Target, carboxylesterase 2: MAEPVEIDRAAVRWTRQDEALPLLVLLHGYGSDERDLFSLVPFLPEGVTVASLPAPLGAPWPMPGRSWYPIDELERRDPASVTAAAEAVLRWLDAEAADAPSIALLGFSQGASVALQTAREDPARIAAVVNLSGYAAPGDLPGDAALRERRTPVFWGRGSRDDVIPPALIVHTAQWLPEHSELTGRVYPGLTHSVSEEELADVRRFLDGWLDGLQAPAPEDPLDG

Starting binder, a 124-residue nanobody (VHH): QVQLVETGGGLVQPGGSLRLSCTASGFHLVLYNMNWVRQAPGKGLEWLSLILSMSSIASYADSVKGRFTISRDNAKNTLYLQMNSLQPDDTAVYFCARSKDNSFSRDVDLLDHWGQGTQVTVSS

Here is the predicted structure of the unmutated complex.
Amino acid sequence: MAEPVEIDRAAVRWTRQDEALPLLVLLHGYGSDERDLFSLVPFLPEGVTVASLPAPLGAPWPMPGRSWYPIDELERRDPASVTAAAEAVLRWLDAEAADAPSIALLGFSQGASVALQTAREDPARIAAVVNLSGYAAPGDLPGDAALRERRTPVFWGRGSRDDVIPPALIVHTAQWLPEHSELTGRVYPGLTHSVSEEELADVRRFLDGWLDGLQAPAPEDPLDG
Amino acid sequence: QVQLVETGGGLVQPGGSLRLSCTASGFHLVLYNMNWVRQAPGKGLEWLSLILSMSSIASYADSVKGRFTISRDNAKNTLYLQMNSLQPDDTAVYFCARSKDNSFSRDVDLLDHWGQGTQVTVSS
Repeated sequence: MAEPVEIDRAAVRWTRQDEALPLLVLLHGYGSDERDLFSLVPFLPEGVTVASLPAPLGAPWPMPGRSWYPIDELERRDPASVTAAAEAVLRWLDAEAADAPSIALLGFSQGASVALQTAREDPARIAAVVNLSGYAAPGDLPGDAALRERRTPVFWGRGSRDDVIPPALIVHTAQWLPEHSELTGRVYPGLTHSVSEEELADVRRFLDGWLDGLQAPAPEDPLDG
Repeated sequence: QVQLVETGGGLVQPGGSLRLSCTASGFHLVLYNMNWVRQAPGKGLEWLSLILSMSSIASYADSVKGRFTISRDNAKNTLYLQMNSLQPDDTAVYFCARSKDNSFSRDVDLLDHWGQGTQVTVSS
């Protein structure tokens, strides 16, 4: 069983905190920190509170930045460590976002895998996931049955030239996500292990759909024509 | 319009330090691999360092490894090069440049947007 980890609450970067607004939580990649994805707020919808979380571990010396879970020298990713990171996110949500009317997660790379794992750990808590260049960790989790029924909206974007995510995990994720989500997805030609402005525009449209779903549509007026 | 503007060059004594800045406009630095390159008098372009998009992960030419540090401040949309233990053969015009198609290559021909450069002179 992986040792519990904790989010440094003092290091979280926030836009204006407003408990009446939906919450979008950002989970950065390996070797990054809470500031990188937070710099992308101008591409994200208005009308949300954004919180960018620092990963709980330091990257292995001498690498800078933070890490959600270890990646060993064989590039293996232990699902139990991904779960420990997801549990830290859920505890942070309990402490800091108990009153948020809806919560979506956006992650890049390692952080995207944690975002998916978080939705698997507590499917009712997470209304949407943006998976940028991440993967679904192999293995069954108790929440997976609920995800198959709920079909939580998930956006999955990745680059056609991304050689960082192992192909076996891409294949697994391509098989797993359609069964456990309402999947919107795209492979971006020529994109490496990164994020493009074109992808961010697609992400914004996806998140607009989440926000539109929080407002009950007006009853259709049969006389509008 | 994509623009890169270097500042912070100047005259420094051997063994000294300088920090160069490169302020970007027209794009977000965090989305791109960013580079420092220099050109010594009468010499060709020498690639020095790269910082990867979406992270703080960096690489360095052997000639500067351990003395120079690349970093990025996303809030200011500014790239930095901290230069320590400067010697006379570090005298050059220093450029920041963006990688074409987010290439990892050290090949300066794969850099598609350049600043105008800032002069660094190391002399007693």

The site on the target combined a hydrophobic surface (L40, F43, F108, V195 and L200) with the acidic helix residue D36 and loops around G31, P64 and S194. The starting nanobody engaged it through CDR1 and CDR2, while its framework residues R72 and N74 formed a salt bridge and a hydrogen bond, respectively, with target D36.

All structures and binding effects described here were computed, not measured. Residues were numbered sequentially along each chain, without an antibody numbering scheme. Each mutant was compared with the template, the best design up to that point.

## Mutant 1: S55G

S55G was a large setback for predicted binding. In CDR2, S55 had rested against target S32, whereas the mutant could not be placed reliably on the target. Glycine removes the side chain and loosens the backbone, and either effect may have unsettled the loop.

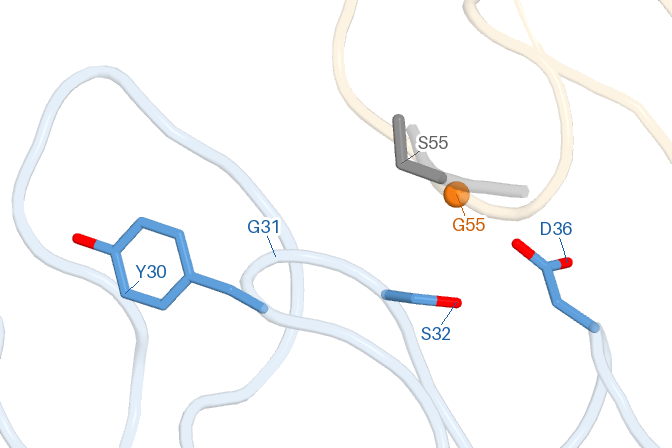
S55G near target Y30, G31, S32 and D36, with the old side chain in gray, the new one in orange and target residues in blue. These views use one predicted model apiece and draw its polar contacts as dashes; some don't hold up in repeat predictions, and the text doesn't count them.

## Mutant 2: M54L+S56I

After M54L+S56I, the interface was predicted to be less stable. Binder L54 retained the methionine's contacts with target F108 and V195 and added L40, while I56 kept the backbone hydrogen bond to target G31 and reached G65 as well as P64. Elsewhere, binder N102 gained hydrogen bonds to target T192 and S194, and binder L31 exchanged target V195 for the charged E197. That poorer match for leucine may have outweighed the gains, but neither mutation could be singled out.

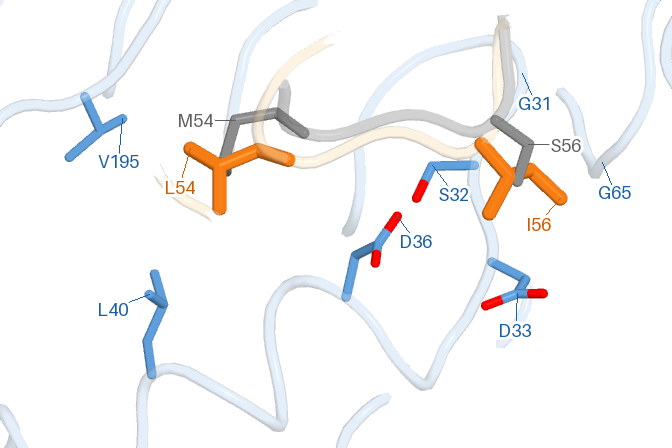
M54L+S56I with target G31, L40, G65, V195 and their neighbors.

## Mutant 3: S56M

The S56M mutant was predicted to bind more tightly than the template. Like serine, M56 formed a backbone hydrogen bond with target G31 and touched P64, but it also reached D33. Binder N102 gained a contact with target T192. The longer, flexible side chain probably covered more of the target's loops without disturbing the backbone. S56M was carried forward.

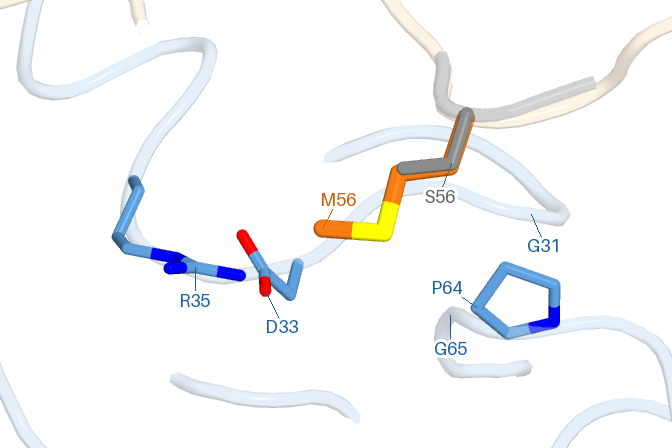
S56M beside target G31, D33, R35, P64 and G65.

## Mutant 4: M54N

The computed effect of M54N on binding was strongly unfavorable. Binder M54 had lain against target F108 and V195, and with asparagine no dependable complex emerged. A short, polar amide was probably a poor partner for these nonpolar side chains.

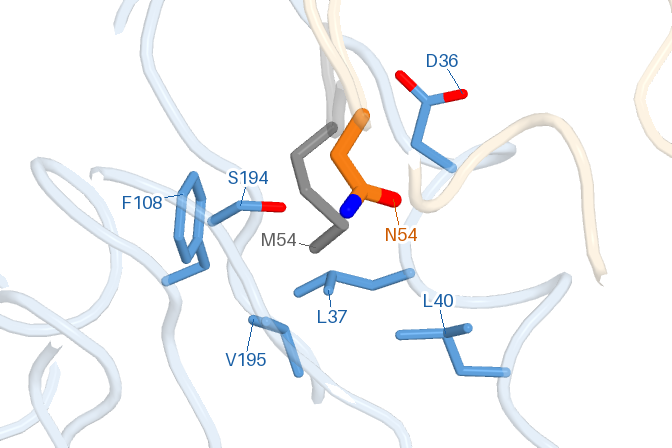
M54N laid onto the earlier design's pose, near target L37, L40, F108 and V195.

## Mutant 5: H28Y+N33D

With H28Y+N33D in place, predicted binding rose. In CDR1, H28 had touched target F43, and Y28 extended this to P42, while binder position 33 made no persistent contact before or after. Binder V30 gained target L40, although contacts from binder L31, I57 and N102 to target S194, Y30 and T192, respectively, were lost. A larger aromatic ring plausibly suited the proline and phenylalanine, but an indirect contribution from N33D could not be excluded. Both mutations joined the template.

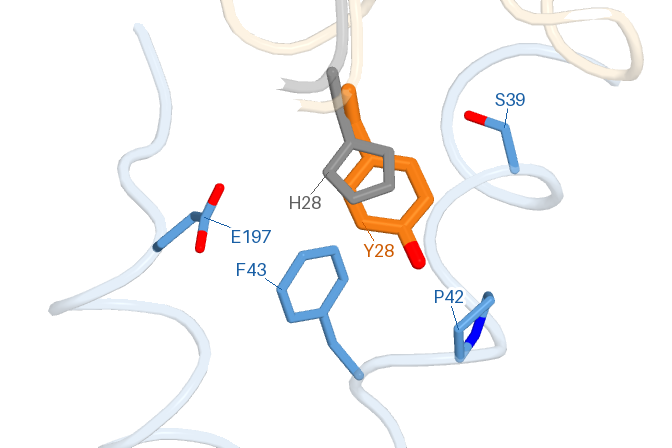
H28Y beside target S39, P42, F43 and E197.

## Mutant 6: M54L

The M54L form performed far worse than the template in predicted binding. In the template, M54 met target L40, F108 and V195; with leucine, the binding mode became uncertain. Because leucine is also hydrophobic, the result suggested that methionine's unbranched shape and reach mattered.

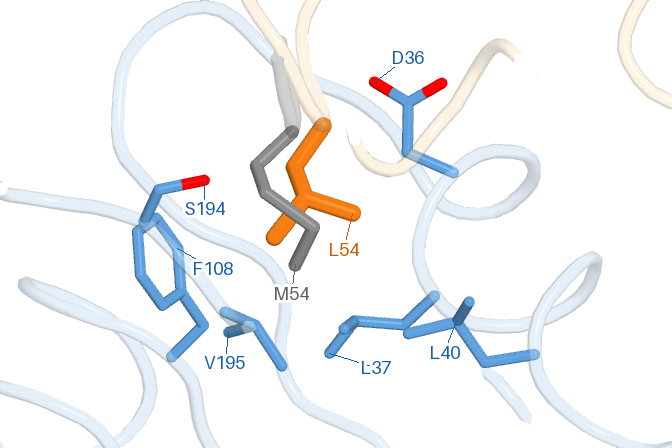
M54L superimposed on the earlier design's pose, near target L40, F108, S194 and V195.

## Mutant 7: I57Y+D101E

I57Y+D101E amounted to a major predicted setback. Binder I57 had contacted target G31, M63 and P64, and D101 in CDR3 had formed a salt bridge with target R161. The mutant gave no trustworthy arrangement. Tyrosine may have crowded the loops, or the longer glutamate may have misplaced the charge, but the two effects were not separated.

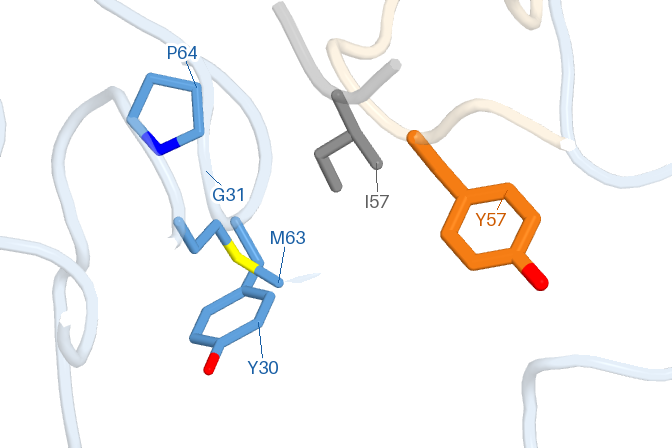
I57Y with target Y30, G31, M63 and P64.

## Mutant 8: V30L

The modelled interface after V30L was much less stable. In CDR1, L30 touched target D36 and L40, as valine had. Binder L31 lost target L40 and binder I57 lost target P64, while binder M54 gained target S194. The extra bulk may have shifted the nanobody, though these modest changes did not explain so large a loss.

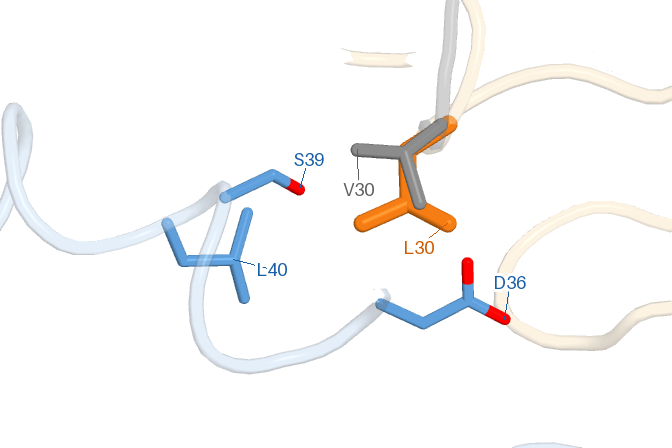
V30L next to target D36, S39 and L40.

## Mutant 9: M54N+S55N

The M54N+S55N mutant was expected to bind far less tightly than the template. Binder M54 had sat against target L40, F108 and V195, while S55 only grazed target Y30, G31, S32 and D36. The mutant's position could not be established. M54N alone had already been damaging, so the loss said little about S55N.

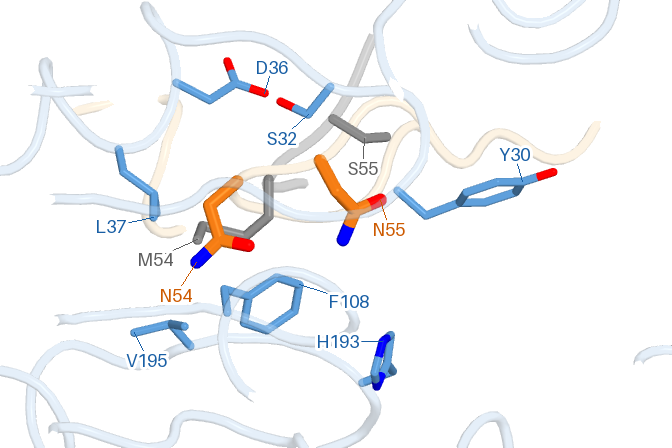
M54N+S55N among target Y30, S32, D36, F108 and V195.

## Mutant 10: M54I

M54I had a strongly unfavorable effect on predicted binding. No reliable model showed whether isoleucine could replace methionine against target L40, F108 and V195. As with leucine, a shorter, branched side chain seemed ill suited to this patch despite being nonpolar.

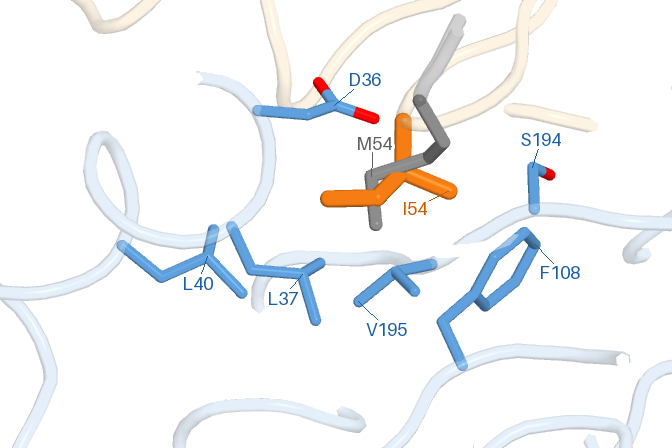
M54I overlaid on the earlier design's pose, near target L37, L40, F108 and V195.

## Mutant 11: Y28Q+L31V

With Y28Q+L31V, computed binding fell sharply. Binder Y28 had covered target P42 and F43, and L31 had nestled among target L40, F43, V195 and L200. The mutant had no well-defined placement. Removing the ring and shortening the leucine probably reduced hydrophobic contact from CDR1, though each mutation's share was unknown.

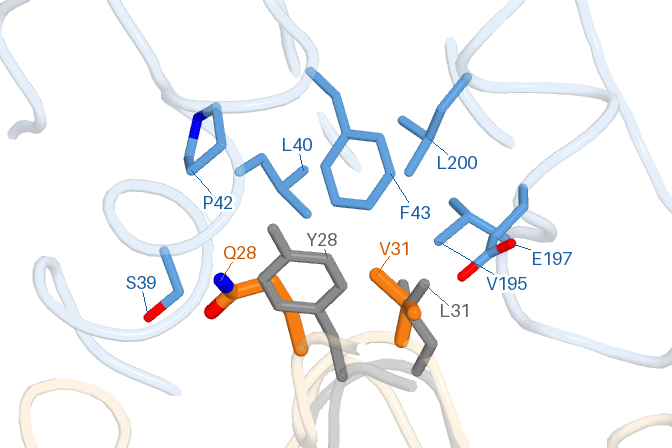
Y28Q+L31V facing target L40, P42, F43, V195 and L200.

## Mutant 12: Y28K+L31V

Against the target, Y28K+L31V was predicted to perform far worse than the template. Again, the complex was too uncertain to show what became of the hydrophobic contacts of binder Y28 and L31. The shared L31V was a possible cause, but both mutants also lacked the aromatic ring beside target F43.

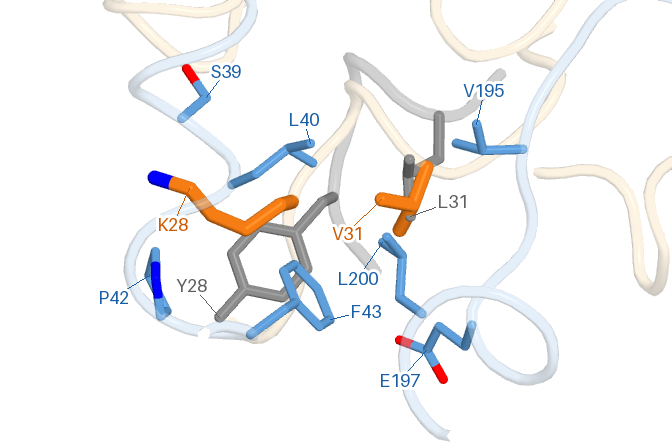
Y28K+L31V with target L40, P42, F43, E197 and L200.

## Mutant 13: F104R

F104R was an improvement in predicted binding. In CDR3, F104 had made no lasting target contact, and R104 only brushed target V164 and H193. Binder L31 regained a backbone hydrogen bond to target S194, while binder V30 and I57 lost target L40 and P64, respectively, and binder D101 lost its salt bridge to target R161. These contacts did not clearly explain the gain, although arginine may have suited the interface edge better than phenylalanine. F104R was carried forward.

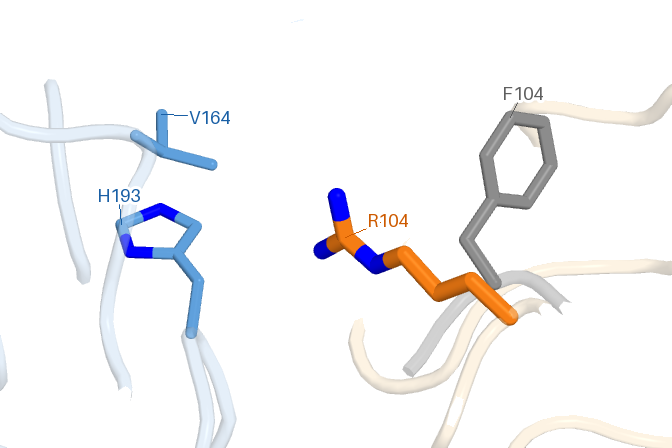
F104R near target V164 and H193.

## Mutant 14: M56F

After M56F, the interface was predicted to be about as stable as before. Binder F56 kept the backbone hydrogen bond to target G31 and the contacts with D33 and P64, and added target S32, R35 and D36. These polar partners may have offered a phenyl ring little benefit. The template retained M56.

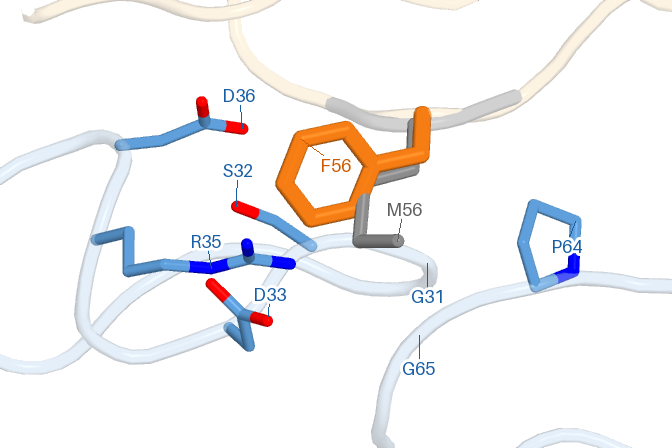
M56F beside target G31, S32, D33, R35, D36 and P64.

## Final design and target preferences

The best design carried H28Y+N33D+S56M+F104R. Its interface was modelled with confidence, and its predicted binding was far better than that of the starting nanobody.

Final sequence: QVQLVETGGGLVQPGGSLRLSCTASGFYLVLYDMNWVRQAPGKGLEWLSLILSMSMIASYADSVKGRFTISRDNAKNTLYLQMNSLQPDDTAVYFCARSKDNSRSRDVDLLDHWGQGTQVTVSS

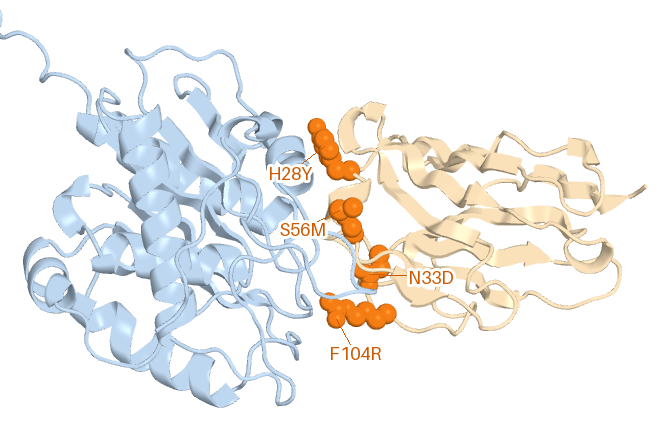
The whole final complex, with the target in pale blue, the binder in pale orange and side chains that differ from the start as orange spheres.

The predictions favored a hydrophobic center, with binder L31 against target L40, V195 and L200, and an unbranched methionine at binder position 54 against target L40, F108 and V195. Polar anchors surrounded it: binder R72 and N74 held target D36, while binder S53, N102 and the L31 backbone hydrogen-bonded to target S194. The side chains of those anchors were never varied.

At binder position 56, methionine or phenylalanine was preferred to serine, with the backbone bond to target G31 intact. The favored binder also kept small residues at V30 and S55 and had arginine at 104. Support for an aromatic residue at 28, aspartate at 33, leucine at 31 and isoleucine at 57 came only from paired mutations.

The predictions argued against polar or branched replacements for M54, glycine at 55 and leucine at 30. They also disfavored I57Y+D101E and shortening L31 while removing the ring at 28. Additional contacts alone did not ensure stronger predicted binding.